Student: An arginine on one of the target's helices lies where the antibody's heavy and light chains meet. The target is an HTH iclR-type domain-containing protein from Microbacteriaceae.

Target sequence: MADLSCLELQLALNTVEGVELMRALDSGPLTLSDLGRHTGVDVLPLARITRTLMGYGVLVRRQNGEYARTDISAREAVAH

Starting antibody Fv: VH: QVQLQQSGAELVKPGASVKLSCKASGYTFTDYPINWVRQRPEQGLEWIGWIVPRNGKTQYNEKFKGKATLTTDTSSSTAYMQLSRLTSEDSAVYFCARFDYPRMSVYWGQGTLVTVSA VL: DIVMTQSPATLSVTPGDRVSLSCRASQSISTRLHWYQQKSHESPRLLIKYAGQLASGIPSRFSGSGSGSDFTLSINSVEPEDVGVYYCQNDDTRTLTFGAGTKLELK

The two are predicted to dock like this:
């Protein structure tokens, strides 16, 4: 695993926006619009954060457009 | 039990501002956005905007930009809406509401009547 | 933005009637459509969520159907307490949009 890829994951998860996104998903899977309503993060940054987290296997996108946590993301997300 | 308790009725003159409050209880205030909705006499529901209490971020209906300003005080679990430069067209009942996604458990305040009269 | 069109504007009924209220969206919103009831001098009450799911505590005479852009609220047998205004609402984007409402009244 490249050091740059680990850093990108840590930056996404350790920002205010990343922390709020992960907390919003505590109640279950959410669409991008619902994530925006929960976090207040603007559309473009939100799409970028979710895309990054999917790339690392932290999130998965369901067929209905909802984003859900994976088991890997929970353990790795809280590691500081 | 989730409750949203709104401030009492307001009678104000044209050109004034008013600040309405919505006190939340029965849940973690910072976990969910607060929405505001207007209902003018004999008219439908109009969404004004939402605010995220944890960080103060907002989304407004374009119609209400410049008219409404949403804020919160997390220490008192209270959301506020300031309405500025009031006219008779602003006379309405104003609701706050918590929309819970994805479960869609919706909780409404009782509404605050604002009357703008010369 | 998404426009929600409700019809009819007013519906006069007799208790026991089966009625249907229409809501159409200006673009597809999949099932992101909710129905509210508002009685005189009250806050709105959620009836149907996600086009077809009955909200908690709502009588089974209420039902919803549709997906995409064409949605229907049905009341199998209207009761006198059902008088009020019915609103559809979408939240398929970051914003919320309500329809203008259908007023249900007794003849």
């Amino acid at each position: 695993m490249a050091d740059l890829s680990c850093l990108e994951l840590q930056l996404a998860l350790n920002t205010v926006e990343g922390v709020e996104l992960m907390r919003a998903l505590d109640s279950g899977p959410l669409t991008l619009s619902d994530l925006g309503r929960h976090t207040g993060v603007d559309v473009l940054p939100l799409a970028r954060i979710t895309r990054t987290l999917m790339g690392y296997g932290v999130l998965v996108r369901r067929q209905n457009g909802e984003y859900a946590r994976t088991d890997i993301s929970a353990r790795e997300a809280v590691a500081h | 039990q989730v409750q949203l308790q709104q401030s009492g009725a307001e009678l104000v003159k044209p050109g004034a501002s008013v600040k309405l409050s919505c006190k939340a209880s029965g849940y973690t205030f910072t976990d969910y956005p607060i929405n505001w909705v207007r209902q003018r006499p004999e008219q439908g529901l109009e969404w004004i905007g939402w605010i995220v209490p944890r960080n103060g971020k907002t989304q407004y209906n374009e119609k209400f930009k410049g008219k409404a300003t949403l804020t919160t005080d997390t220490s008192s679990s209270t959301a506020y809406m300031q309405l500025s430069r009031l006219t008779s067209e602003d006379s309405a009942v104003y609701f706050c509401a918590r929309f819970d996604y994805p479960r869609m458990s919706v909780y409404w305040g009782q509404g605050t009547l604002v009357t703008v009269s010369a | 933005d998404i426009v929600m069109t409700q019809s009819p504007a007013t519906l006069s009924v007799t208790p026991g009637d089966r009625v249907s209220l229409s809501c159409r969206a200006s673009q597809s919103i999949s099932t992101r459509l909710h129905w509210y009831q508002q009685k005189s001098h009250e806050s709105p009450r959620l009836l149907i969520k996600y086009a077809g799911q009955l909200a908690s505590g709502i009588p089974s005479r209420f039902s919803g159907s549709g997906s995409g852009s064409d949605f229907t609220l049905s009341i199998n047998s209207v009761e006198p307490e059902d008088v009020g205004v019915y609103y559809c609402q979408n939240d398929d984007t970051r914003t919320l949009t309500f329809g203008a409402g259908t007023k249900l009244e007794l003849k």

Tutor: That arginine is R37. Target residues go unprefixed, while H: and L: mark the binder's heavy and light chains, each numbered sequentially. All structures and binding changes here are computed predictions, not measurements. The baseline is the best design so far.

Student: L:L96 only grazes R37. Does L:L96H reduce predicted binding?

Tutor: Yes, sharply, and the model cannot place the variant reliably. A polar ring may fit poorly where leucine sits.

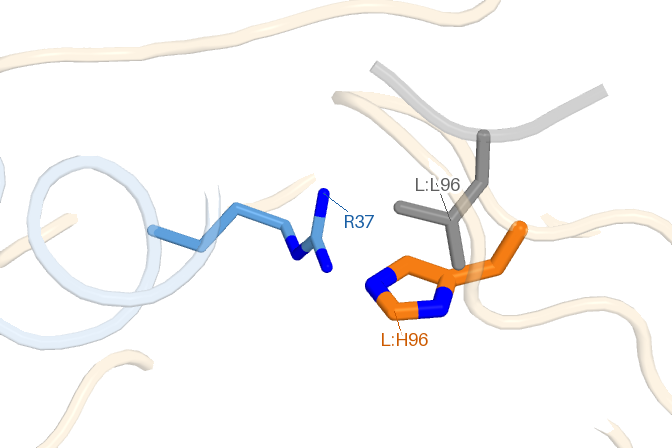
L:L96H near R37, with the old side chain gray, the new one orange and target residues blue. These views use one predicted model apiece and draw its polar contacts as dashes; only those that persist from model to model count as bonds in the text.

Student: H:R54 rests against E20 and R23, close to the latter's positive charge. What does H:R54D do?

Tutor: It severely impairs predicted binding, leaving no dependable pose. Aspartate might suit R23, but it is short and could repel E20.

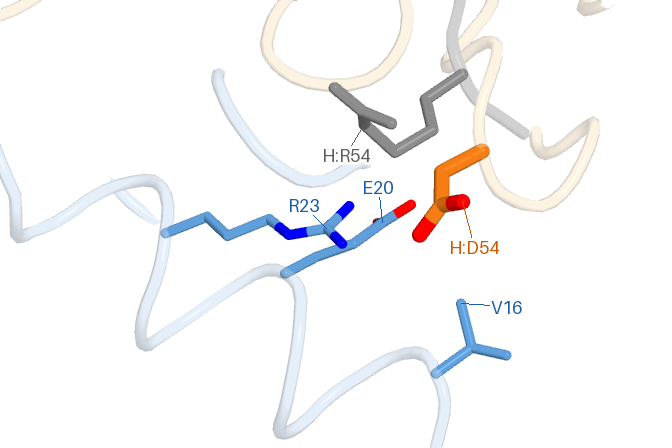
H:R54D with V16, E20 and R23.

Student: L:R94 hydrogen-bonds to R37 through its own backbone, bonds to the backbone of V41 and touches V43. Does L:R94T make the binder stickier?

Tutor: No, it is predicted to be less sticky, with an uncertain placement. Threonine probably lacks the reach to contact V41 and V43.

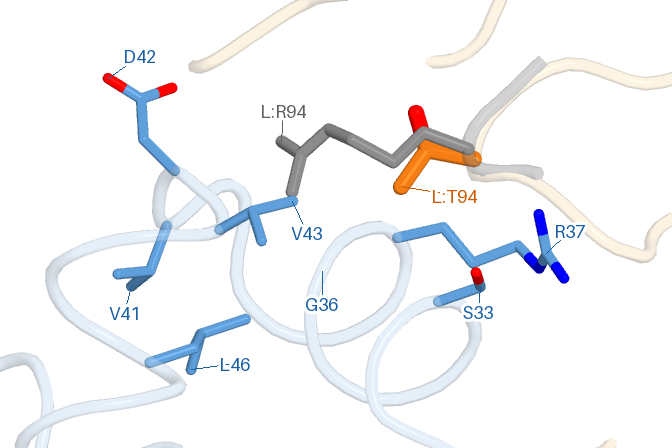
L:R94T with R37, V41, V43 and nearby target residues.

Student: Back to the leucine grazing R37. Is L:L96F a good idea or a bad one?

Tutor: Bad, as modelled: binding drops steeply and no clear pose emerges. Both polar and nonpolar rings fare poorly, suggesting a shape constraint that the faint contact doesn't reveal.

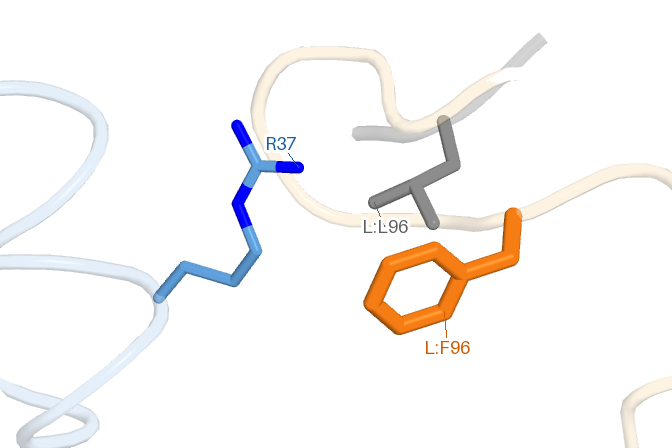
L:L96F beside R37.

Student: H:K57 touches G40, H:P102 touches L30, and L:R32 forms a salt bridge with D34 while close to R37. Do H:K57Y, H:P102I and L:R32E together reduce binding?

Tutor: Yes, greatly, in the prediction, and the docking is unresolved. Glutamate facing D34 could turn attraction into repulsion, but no substitution can be blamed individually.

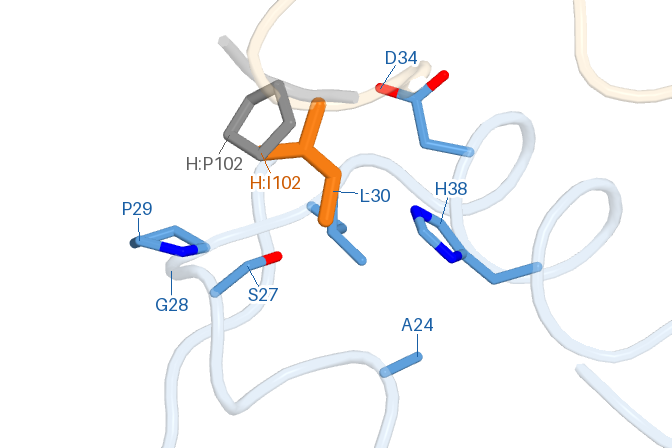
H:P102I laid onto the earlier design's pose, near S27, L30, D34 and H38.

Student: H:V52 nestles against H38 and T39. Explain what H:V52W does to binding.

Tutor: It badly impairs predicted binding, with no trustworthy arrangement. Tryptophan is probably too bulky for the space against this helix.

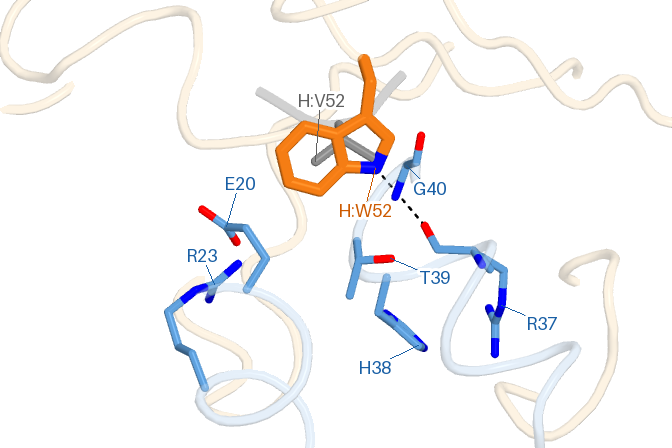
H:V52W with H38, T39 and surrounding target residues.

Student: H:P33 just brushes R37. Does H:P33A make the binder stickier?

Tutor: Yes, stickier in the model, so it enters the baseline. Alanine still only brushes R37, but H:R54 gains a salt bridge with E20 while H:N55 loses its hydrogen bond to E20. Removing proline's constraint may let the neighboring loops settle differently.

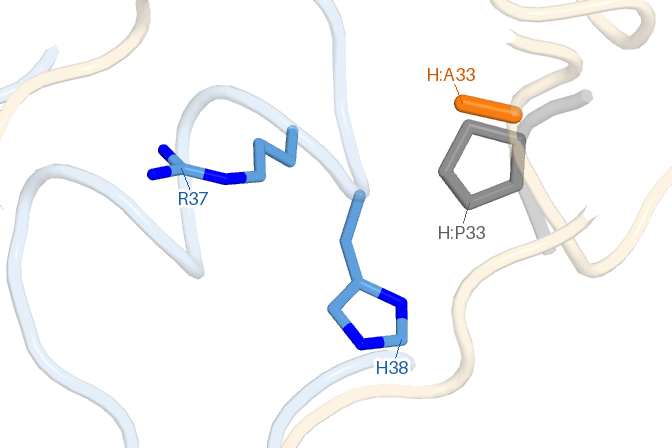
H:P33A near R37 and H38.

Student: H:R54 now pairs with E20, the backbone of L:D91 bonds to R37, and L:R94 contacts V41 and V43. Are H:R54K, L:D91N and L:R94G together a good idea?

Tutor: A bad one: predicted binding plunges, and the pose is uncertain. Lysine keeps the charge, but glycine removes the side chain reaching toward V43. Their separate effects, and asparagine's, are unknown.

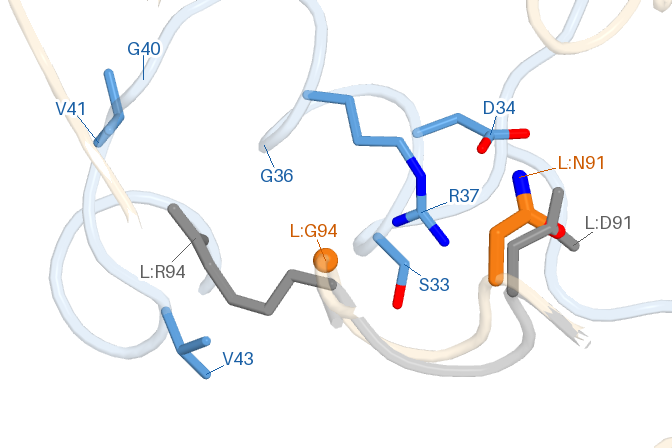
L:R94G and L:D91N laid onto the earlier design's pose, near R37, V41 and V43.

Student: H:D31 skims H38, and those two arginines still hold E20 and V41. Do H:D31S, H:R54H and L:R94Q reduce binding?

Tutor: Yes, the computed loss is large, with no settled placement. Both arginines give way to shorter, largely uncharged residues, a plausible cost that this combination cannot isolate.

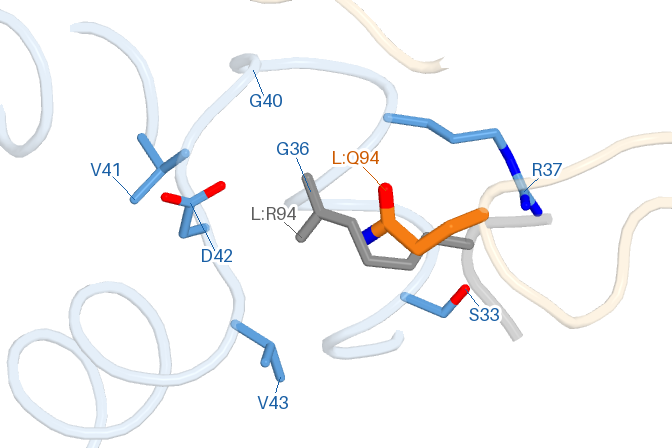
L:R94Q with R37, V41, V43 and their neighbors.

Student: H:Y101 lies against D34 and R37, its backbone bonding to H38. H:P102 touches S27 and L30, and the backbone of L:D91 bonds to R37. What do H:Y101V, H:P102Q and L:D91E do?

Tutor: They heavily impair predicted binding and yield no credible complex. Changing both loops around R37 may disturb its seat, though the culprit is unclear.

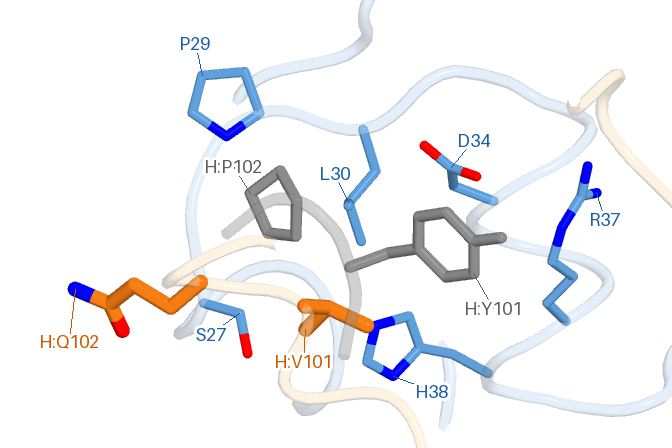
H:P102Q and H:Y101V laid onto the earlier design's pose, near L30, D34, R37 and H38.

Student: L:R32 pairs with D34 but sits near the like charge of R37. Does L:R32N make the binder stickier?

Tutor: No, far less sticky by prediction, and its position is undetermined. The salt bridge probably matters more than any repulsion from R37.

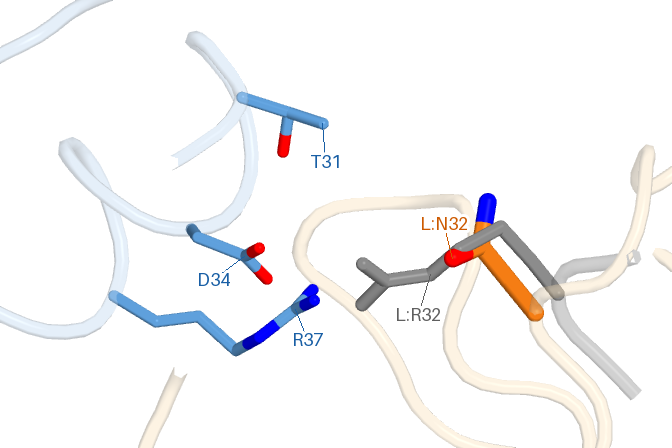
L:R32N with T31, D34 and R37.

Student: And L:R32Y, replacing that same partner of D34: good idea or bad?

Tutor: Bad; modelled binding falls steeply, again without a reliable pose. Tyrosine offers size and asparagine polarity, but neither supplies the positive charge that D34 seems to need.

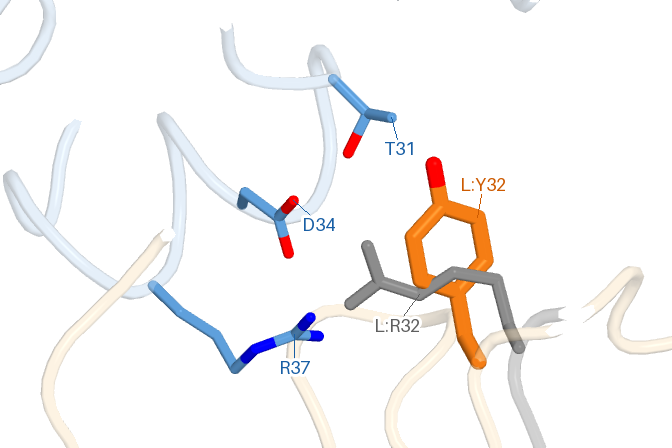
L:R32Y with T31, D34 and R37.

Student: H:R54 contacts E20 and R23, H:P102 meets S27 and L30, and L:R94 reaches V41 and V43. Do H:R54Y, H:P102L and L:R94Y reduce binding?

Tutor: Yes, a major predicted drop, with no convincing docking. Losing two charges or proline's rigidity could each contribute. The baseline still carries only H:P33A.

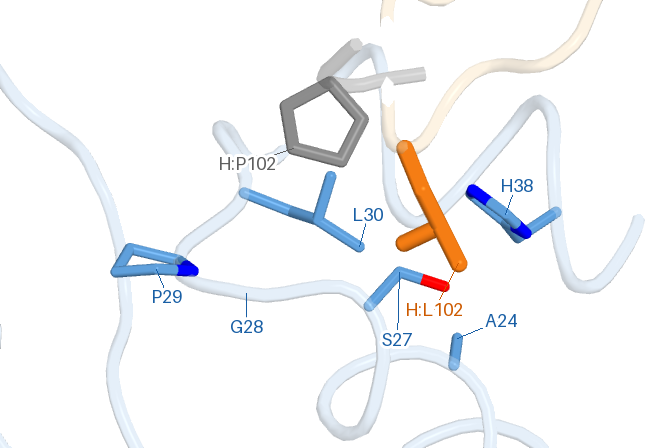
H:P102L laid onto the earlier design's pose, near S27, L30 and H38.

Student: H:A33 makes only glancing contact with R37. Explain what H:A33Q does.

Tutor: It impairs predicted binding. Glutamine bonds to the backbone of R37, and L:R94 gains a hydrogen bond to the backbone of G40 and a salt bridge with D42. However, H:W50 loses contact with G36 and R37, and L:D92 loses its backbone bond to S33. The longer side chain may shift the helix, costing more than the new bonds repay.

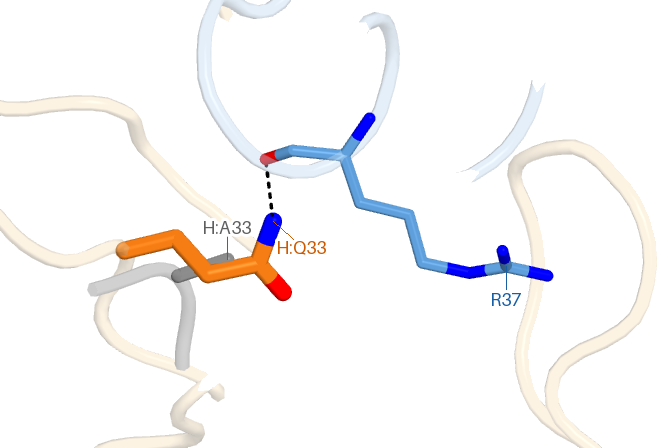
H:A33Q beside R37.

Student: H:Y32 touches H38 in the starting design but has no consistent target contact in the baseline. Does H:Y32P make the binder stickier?

Tutor: Yes, much stickier in the prediction, and it joins the baseline. Proline rests against H38, and H:A33 gains a backbone-to-backbone hydrogen bond with R37. Proline may shape the loop to present alanine's amide hydrogen, which the original proline at H:33 lacks.

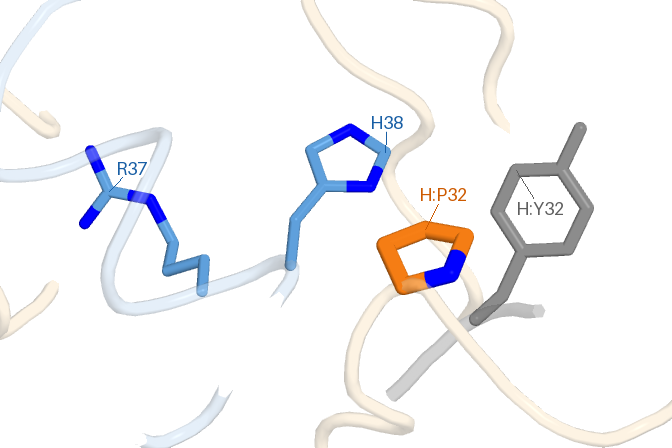
H:Y32P with R37 and H38.

Student: H:D31 now touches and hydrogen-bonds to H38. H:Y101 still contacts D34, R37 and H38, while L:D92 hardly reaches S33. Are H:D31F, H:Y101N and L:D92A a good idea?

Tutor: Good: predicted affinity rises, and all three are kept. H:F31 spreads across V16, E17, E20, H38 and T39. H:N101 touches D34 and hydrogen-bonds to R37, and the backbone of L:A92 bonds to S33.

Elsewhere, H:R54 trades its contact and salt bridge with E20 for contact with V16, H:N55 bonds to E17, L:R32 adds a salt bridge with E66, and H:V52 leaves H38. The phenyl ring may help by covering surface between two helices, but the credit belongs to the set.

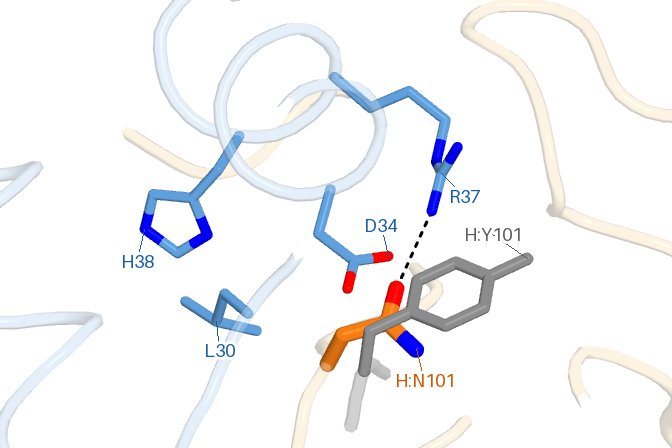
H:Y101N with L30, D34, R37 and H38.

Student: Which design comes out best overall?

Tutor: This last one, carrying H:D31F, H:Y32P, H:P33A, H:Y101N and L:D92A. Its interface is modelled with confidence, and its predicted binding is far better than at the start.

Final sequences: VH: QVQLQQSGAELVKPGASVKLSCKASGYTFTFPAINWVRQRPEQGLEWIGWIVPRNGKTQYNEKFKGKATLTTDTSSSTAYMQLSRLTSEDSAVYFCARFDNPRMSVYWGQGTLVTVSA VL: DIVMTQSPATLSVTPGDRVSLSCRASQSISTRLHWYQQKSHESPRLLIKYAGQLASGIPSRFSGSGSGSDFTLSINSVEPEDVGVYYCQNDATRTLTFGAGTKLELK

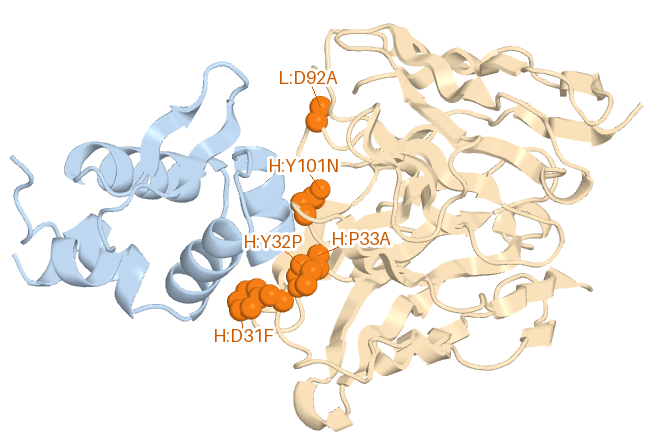
The final complex, with the target pale blue, the binder pale orange and side chains that differ from the start as orange spheres.

Student: So what does this target want from a binder?

Tutor: The predictions favor surrounding R37 with H:W50, polar H:N101, acidic L:D91, leucine at L:96 and backbone hydrogen bonds from the light chain. They favor a positive charge at L:32 for D34, and arginine's long reach at L:94 for V41 and V43. Arginine also outperforms aspartate at H:54, although its E20 salt bridge appears dispensable.

Near H38, they favor proline at H:32, small alanine at H:33 and compact valine at H:52. An aromatic H:31 fits too, though it is only seen alongside other substitutions. H:P102 stays against L30, but is never varied alone.

They argue against rings at L:96, bulk at H:33 or H:52, and uncharged residues at L:32. An extra hydrogen bond appears to help little if the surrounding fit is lost.